# Reading a minibinder's interface with a TetR-type protein

Our target was an HTH TetR-type domain-containing protein, possibly just one domain of it. The site was a largely helical surface, with a hydrophobic middle and charged residues around the rim.

Target sequence: MNTMNTAVNETGAAAGAGQERKAPGRPRNAQADEAILDAVLEMLSTGQSVAAISIEAVAAKAGVGKATIYRRWPNKEALIIDAVAAMKGTLPVPAGESVRDDLIMLVKANRSGKARRYGKATVCLLPEFLKDEQLHHMYQAVIEPRRDVMRGVLRRGIENGELRPDLDVELSLLMIQGPGMMQHMLNWNPGIPEEGFAEALIDAFLRGASA

We began with a three-helix minibinder of 63 residues.

Starting sequence: MSKIEKYVKKYPKPETDQEKAILLFGLSIELISYEPKSEELKEIKKEAIELAEKLMKKYIFNN

Folding the sequences together gives this model.
């Protein structure tokens, strides 16, 4: 009896083909979530304020119903913060062997993946943090673990004598992270190629910070 | 000179006006999302907000 061969073909073809069919108009739950978050990032990146973003507008742009969004996000602030978190991706992991190489890797990680495409989203949110303490607080949960990775590299450099013992870790991490965002977002100097930017930034920093 | 400029000149020691501008503006913008941990950083952030608002208005938002 070849019931398994027949059942696998029918079940595999129907179910697998339905989900993995070459019909791009049928997103899975993960694809629906990604479409929702990408819609938010695009709206932010084009300069829309938090006030101008509504769950209804996001639903329309993502091609989903409002109920789909409300199942995952209780309000637009939670949705916006999750979109920014998804854009930033997983925490980078420094190799721990060279402060220079680790700092360069961290700068490059901030400019890759969705952050390369939607990097403006964070900058467009900055004015809202001045007006909305709760939104700013929610953002800290996203950005501070990433800043802690940088703090770890800088502190290791101080402890092992690669960096000056009097280095201000907080200002140094901010000074490293900020220029990458500004150059990418503003295209501040169009003559600066993407290749080599991280190296140039870190080498400039190290001219003052090395022991 | 401003407190932000003073810091940028002390540690990175930029060699060109372009390097200085990128570092100064970048530090100012990053300070907006930063919660200060010292009184010195609170004062620096206050300066950064004024600078960053002008630059964001010019380059990002027409406000």
């Amino acid at each position: 009896m070849n019931t398994m061969n027949t059942a696998v073909n029918e079940t595999g073809a129907a179910a697998g083909a339905g989900q993995e069919r070459k019909a791009p108009g049928r997103p899975r739950n993960a694809q629906a979530d990604e479409a929702i978050l990408d819609a938010v990032l695009e709206m932010l990146s084009t300069g829309q304020s938090v006030a101008a973003i509504s769950i209804e507008a996001v639903a329309a742009k993502a091609g989903v119903g409002k109920a789909t969004i409300y199942r995952r996000w209780p309000n637009k602030e939670a949705l916006i913060i999750d979109a920014v978190a998804a854009m930033k991706g997983t925490l980078p992991v420094p190799a721990g062997e060279s402060v220079r190489d680790d700092l360069i890797m961290l700068v490059k990680a901030n400019r890759s993946g969705k952050a390369r495409r939607y990097g403006k989203a964070t900058v467009c949110l900055l004015p809202e943090f001045l007006k909305d303490e709760q939104l700013h607080h929610m953002y800290q949960a996203v950005i501070e673990p990433r800043r802690d990775v940088m703090r770890g590299v800088l502190r290791r450099g101080i402890e092992n004598g690669e960096l000056r013992p009097d280095l201000d870790v907080e200002l140094s991490l901010l000074m490293i992270q900020g220029p990458g965002m500004m150059q990418h977002m503003l295209n501040w100097n169009p003559g600066i190629p993407e290749e080599g930017f991280a190296e140039a930034l870190i080498d400039a920093f190290l001219r003052g910070a090395s022991a | 000179m401003s407190k932000i400029e003073k810091y940028v000149k002390k540690y990175p020691k930029p060699e060109t006006d372009q390097e200085k501008a990128i570092l100064l503006f970048g530090l100012s913008i990053e300070l907006i999302s930063y919660e200060p941990k010292s009184e010195e950083l609170k004062e620096i952030k206050k300066e950064a907000i004024e600078l960053a608002e002008k630059l964001m208005k010019k380059y990002i938002f027409n406000n």

Every structure and outcome here came from computation, and none from an assay. Each variant was built on the best design so far, the baseline, and compared with it.

## 1. Y7R+Y59F

Under Y7R+Y59F, the interface was predicted to become far weaker, so the baseline stayed. In binder helix 1, Y7 had rested on target L171 and M175 and hydrogen-bonded to S172. In helix 3, Y59 had lain against target L186 and W188. A charge beside hydrophobic residues may have been costly, but the variant could not be placed reliably, and neither mutation was tested alone.

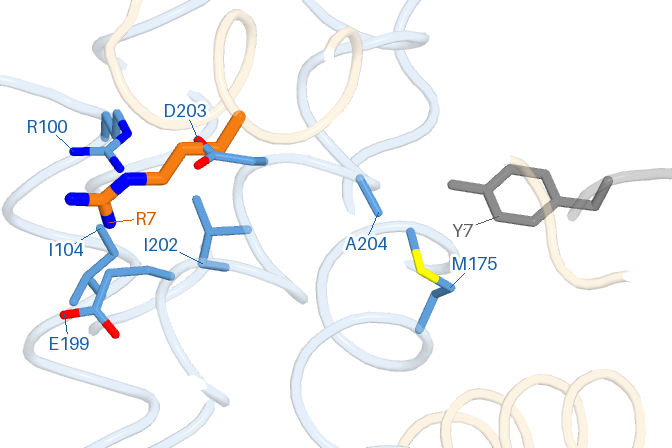
Y7R overlaid on the earlier pose near target M175, I202 and A204, with the old side chain gray, the new one orange and target residues blue. These views use one predicted model apiece and draw its polar contacts as dashes; the text follows the consensus of the predictions, so the two can differ.

## 2. Y11L

Against the target, Y11L made for a much worse predicted binder and was dropped. The helix 1 tyrosine had contacted target R164 and L167 and hydrogen-bonded to the backbone of D166. With leucine, no trustworthy pose emerged, which suggested that this spot suited a long aromatic side chain.

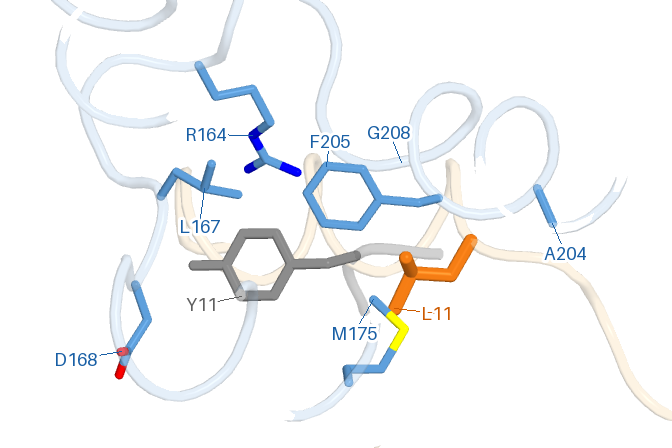
Y11L overlaid on the earlier pose, among target R164, L167, D168 and M175.

## 3. K13E+Y59I

K13E+Y59I made predicted binding far weaker, and we kept neither. Binder loop residue K13 had touched target G208, while Y59 had covered L186 and W188. The pair reversed a charge and removed a ring, and with the pose now uncertain, we could not tell which mattered.

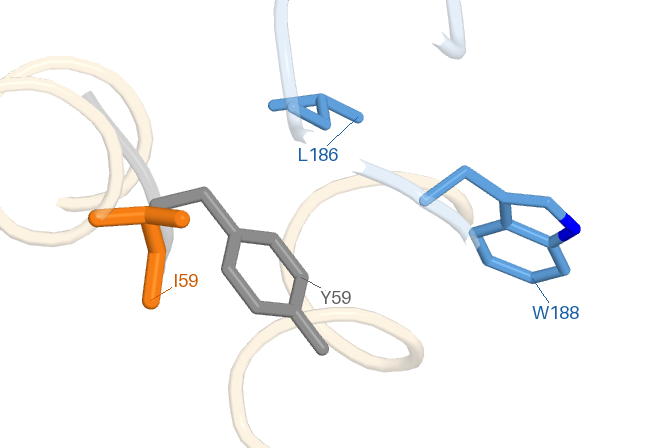
Y59I beside target L186 and W188.

## 4. L23F

With L23F, the modelled interface became stronger, giving us a new baseline. Leucine, in binder helix 2, had reached only target M175. Phenylalanine kept that contact and added P179, L201, A204 and F205, so the ring probably filled a hydrophobic pocket that leucine had left partly empty. Elsewhere, binder Y11 gained contact with target D168 and M175, and binder I29 with target M185.

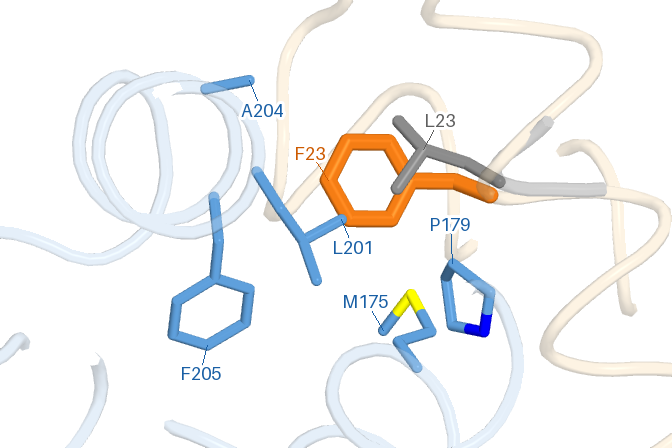
L23F among target M175, P179, L201, A204 and F205.

## 5. I32V

I32V made for an essentially unchanged binder in the prediction, and the baseline kept isoleucine. Both side chains, in helix 2, met target L126 and L130, so the extra carbon apparently added little. Binder Y11 lost a hydrogen bond to the target's D168 backbone without evident cost.

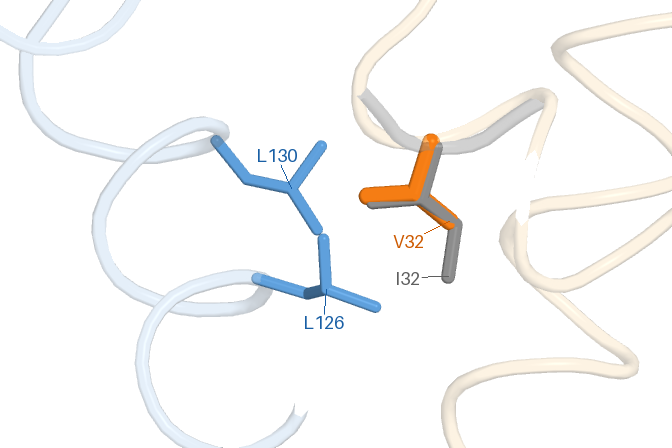
I32V next to target L126 and L130.

## 6. I22F+G26H

I22F+G26H made computed binding much weaker and was set aside. In binder helix 2, I22 had nestled against target P179 and W188, while G26 only grazed L174, G178, P179 and M182. Enlarging both may have held the helix off the target, though we had no dependable pose to confirm it.

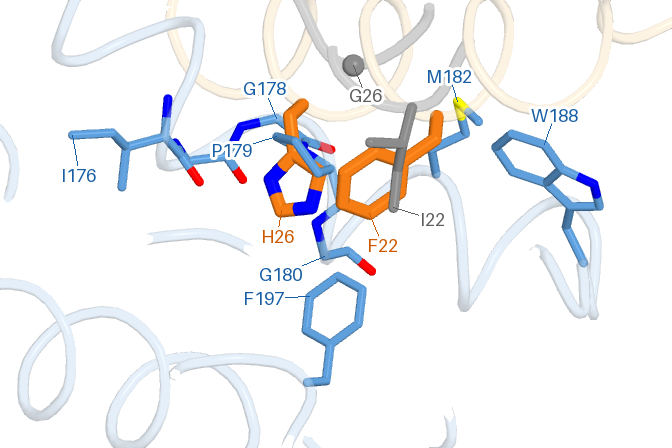
I22F+G26H overlaid on the earlier pose, near target G178, P179, M182 and W188.

## 7. I32K+Y34K

Under I32K+Y34K, the interface was expected to weaken sharply, so the baseline stood. Binder I32 had met target L126 and L130, and Y34, in the following loop, had lain along target R147 and L174 and hydrogen-bonded to E170. The variant found no convincing placement. Lysine plausibly suited neither the leucines nor the positive R147, but we could not separate the two effects.

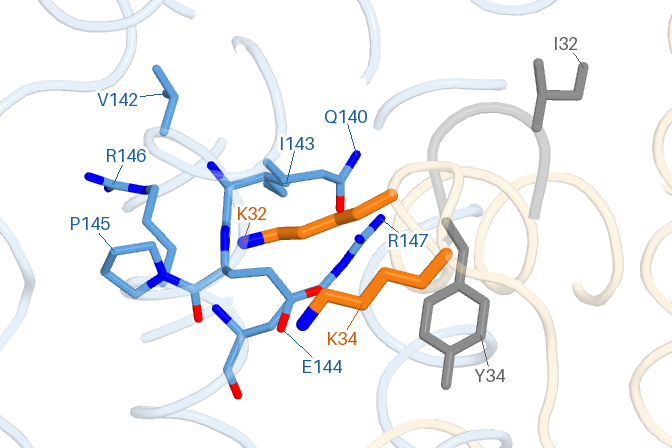
I32K+Y34K overlaid on the earlier pose, near target Q140, I143, E144 and R147.

## 8. Q18I+L27Y

Against the target, Q18I+L27Y made for a worse predicted binder and was not kept. Both sat in binder helix 2. Q18 had only brushed target W188 and P190, whereas isoleucine settled against W188 and I192. Tyrosine retained L27's partners, target L174 and M175.

These contacts did not explain the decline. Changes in helix 1 may have contributed: binder Y11 gained contact with target F205 and G208, but both K10's salt bridge and Y11's hydrogen bond to target D166 disappeared.

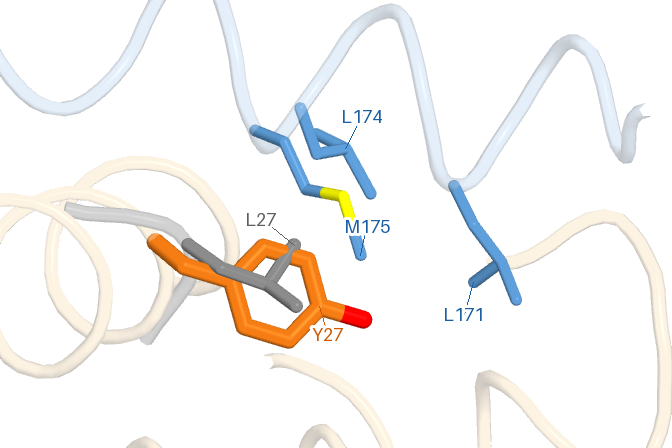
L27Y beside target L171, L174 and M175.

## 9. E19W+I44Y

E19W+I44Y made modelled binding far weaker, leaving the baseline in place. E19, in binder helix 2, had formed a salt bridge with target R207, and I44, in helix 3, had touched target L171. Tryptophan could not replace that charge pairing, and either ring might have crowded the site. With no credible pose, both explanations remained guesses.

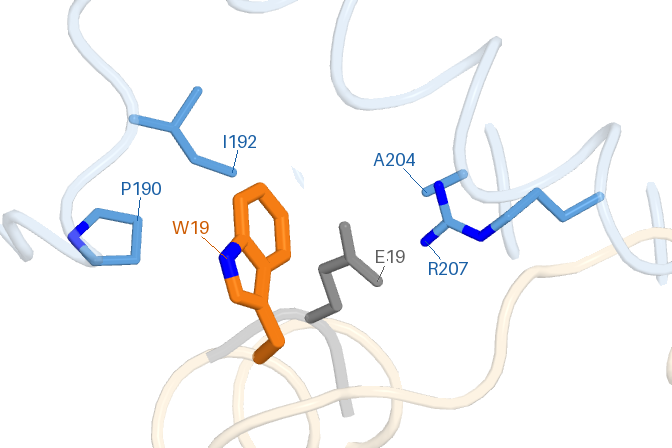
E19W overlaid on the earlier pose, near target P190, I192, A204 and R207.

## 10. P12A+L55F

With P12A+L55F, the interface was predicted to strengthen, and both mutations entered the baseline. Binder loop residue P12 had leaned on target M175; alanine instead made a backbone-to-backbone hydrogen bond with G208, while binder V8 picked up M175. In helix 3, phenylalanine kept L55's contacts with target M182 and M185 and added W188.

A freer backbone or a broader hydrophobic face could have explained the gain. It came even though binder K10 lost its salt bridge to target D166.

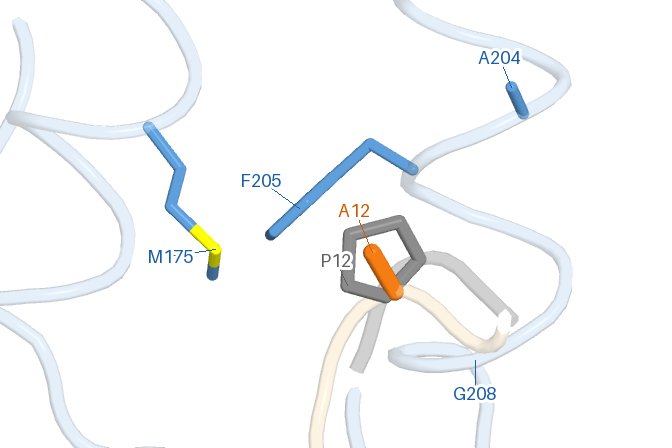
P12A near target M175, A204, F205 and G208.

## 11. Y7Q+E35D

Y7Q+E35D made for a better binder in the prediction and became the baseline. In helix 1, glutamine kept Y7's one remaining partner, target L171. In the loop after helix 2, E35 had touched target H136 and Q140 and hydrogen-bonded to H137, while the shorter aspartate reached only Q140. Binder Y11 also lost its hydrogen bond to the target's D166 backbone. The contacts left this improvement unexplained.

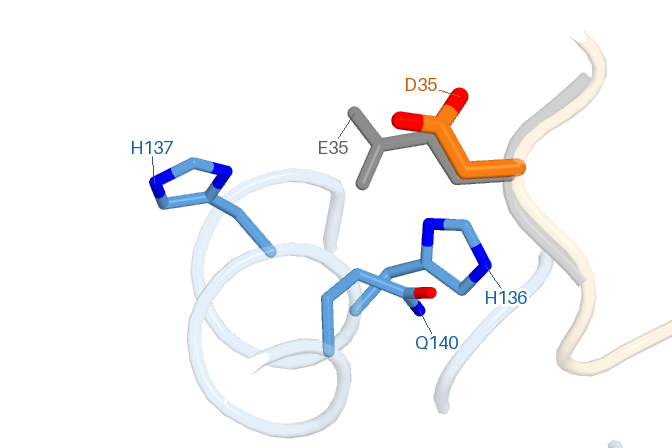
E35D beside target H136, H137 and Q140.

## 12. P14W+Y34N

P14W+Y34N made computed binding much weaker and was discarded. Binder loop residue P14 had only skimmed target R207, whereas Y34 had engaged R147, E170 and L174. The new pose was unreliable. As with Y34K, losing the tyrosine was a plausible cause, but a second mutation again clouded the reading.

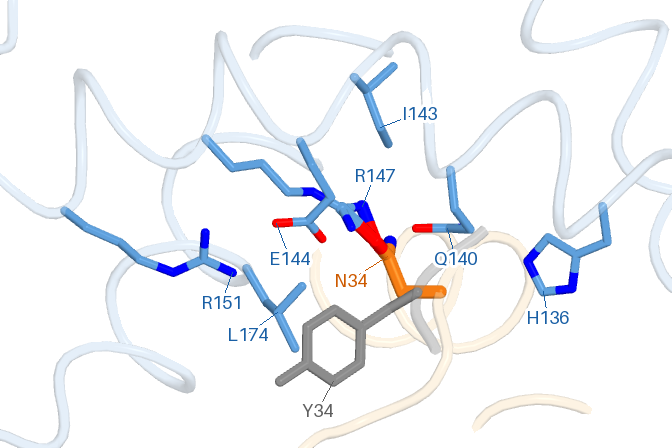
Y34N near target E144, R147, R151 and L174.

## 13. E15M+S33D

Under E15M+S33D, the predicted interface became far weaker, and the baseline held. Binder loop residue E15 had formed a salt bridge with target R207. S33, at the end of helix 2, had tucked against target F129 and Y139, hydrogen-bonding to R147 and, through its backbone, to H136 and Q140. Methionine removed a charge pair, and aspartate may have fitted poorly in serine's snug space. No reliable pose was available to decide between them.

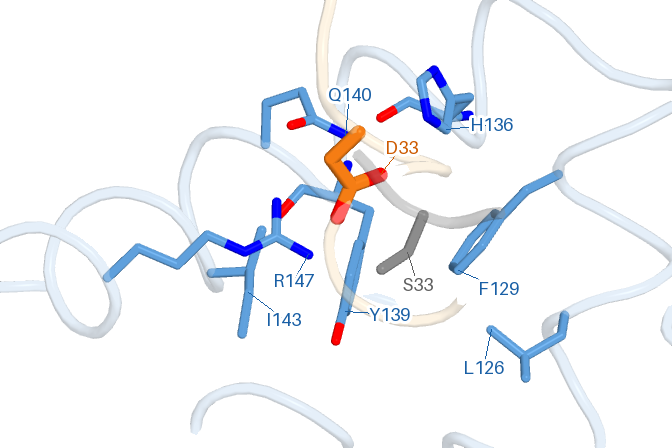
S33D overlaid on the earlier pose, among target F129, H136, Y139, Q140 and R147.

## 14. G26A+F61Y

Against the target, G26A+F61Y made for a much worse modelled binder and was not carried forward. Where glycine had made only glancing contact, alanine pressed on target G178 and P179. In binder helix 3, F61 had rested on target P127, which tyrosine scarcely reached. Together with G26H, this hinted that position 26 had little spare room, although the loosened P127 contact could also have been responsible.

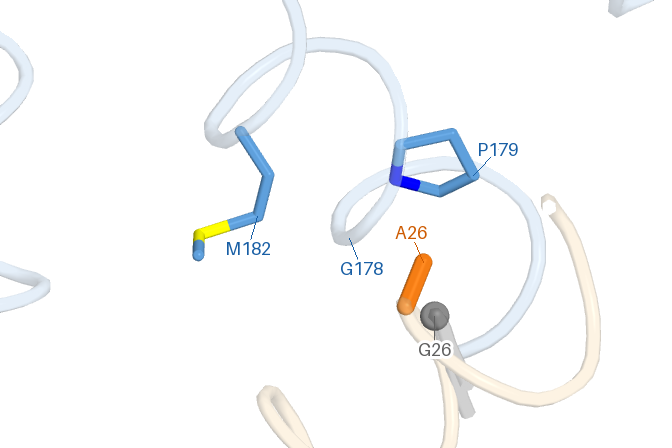
G26A facing target G178, P179 and M182.

## 15. I29M

I29M made predicted binding about the same, so isoleucine stayed. In binder helix 2, I29 had touched target M185, and methionine extended this to L126, M181 and M182. Elsewhere, binder I32 gained a backbone hydrogen bond to target H136, while binder I22 lost contact with target I192. A wider reach brought no clear benefit, perhaps because gains and losses offset each other.

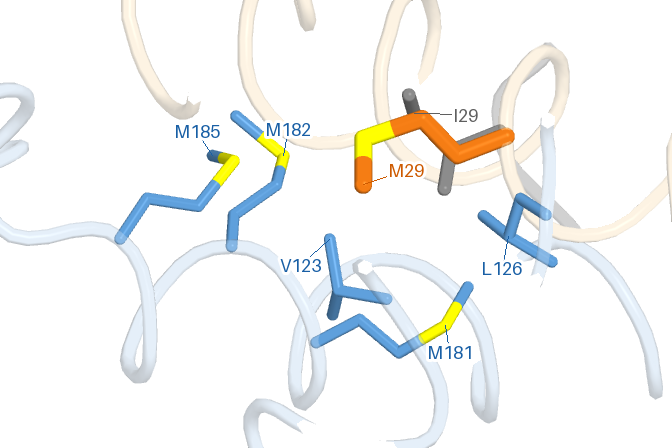
I29M among target V123, L126, M181, M182 and M185.

## What this target wanted

The best design came from variant 11 and carried Y7Q+P12A+L23F+E35D+L55F. It had a confidently modelled interface and was predicted to bind far better than the start.

Final sequence: MSKIEKQVKKYAKPETDQEKAIFLFGLSIELISYDPKSEELKEIKKEAIELAEKFMKKYIFNN

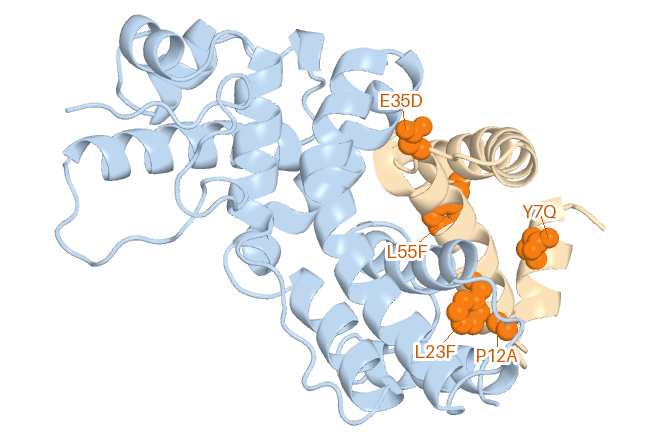
The final complex, with the target pale blue, the binder pale orange and the side chains that differ from the start as orange spheres.

The predictions favored a hydrophobic face on binder helix 2. The clearest case was F23, in the pocket of target M175, L201, A204 and F205, flanked by binder I22 and L27. Position 29 accepted isoleucine or methionine, and position 32 isoleucine or valine. Binder Y11 anchored helix 1, while the aromatic F55, Y59 and F61 of helix 3 covered target M182, W188 and P127.

Around the rim, the favored design kept acidic E15 and E19 against target R207, and acidic E30 against target R147. Small, polar S33 and the hydrogen-bonding ring of Y34 completed the binder's edge. Q7, A12, D35 and F55 arrived in pairs, so their individual worth stayed unknown.

The predictions argued most directly against replacing binder Y11 with leucine. From paired mutations, and so less firmly, they also discouraged enlarging G26, putting a charge at 32 or 33, replacing Y34 or Y59, and removing the acids that faced target R207.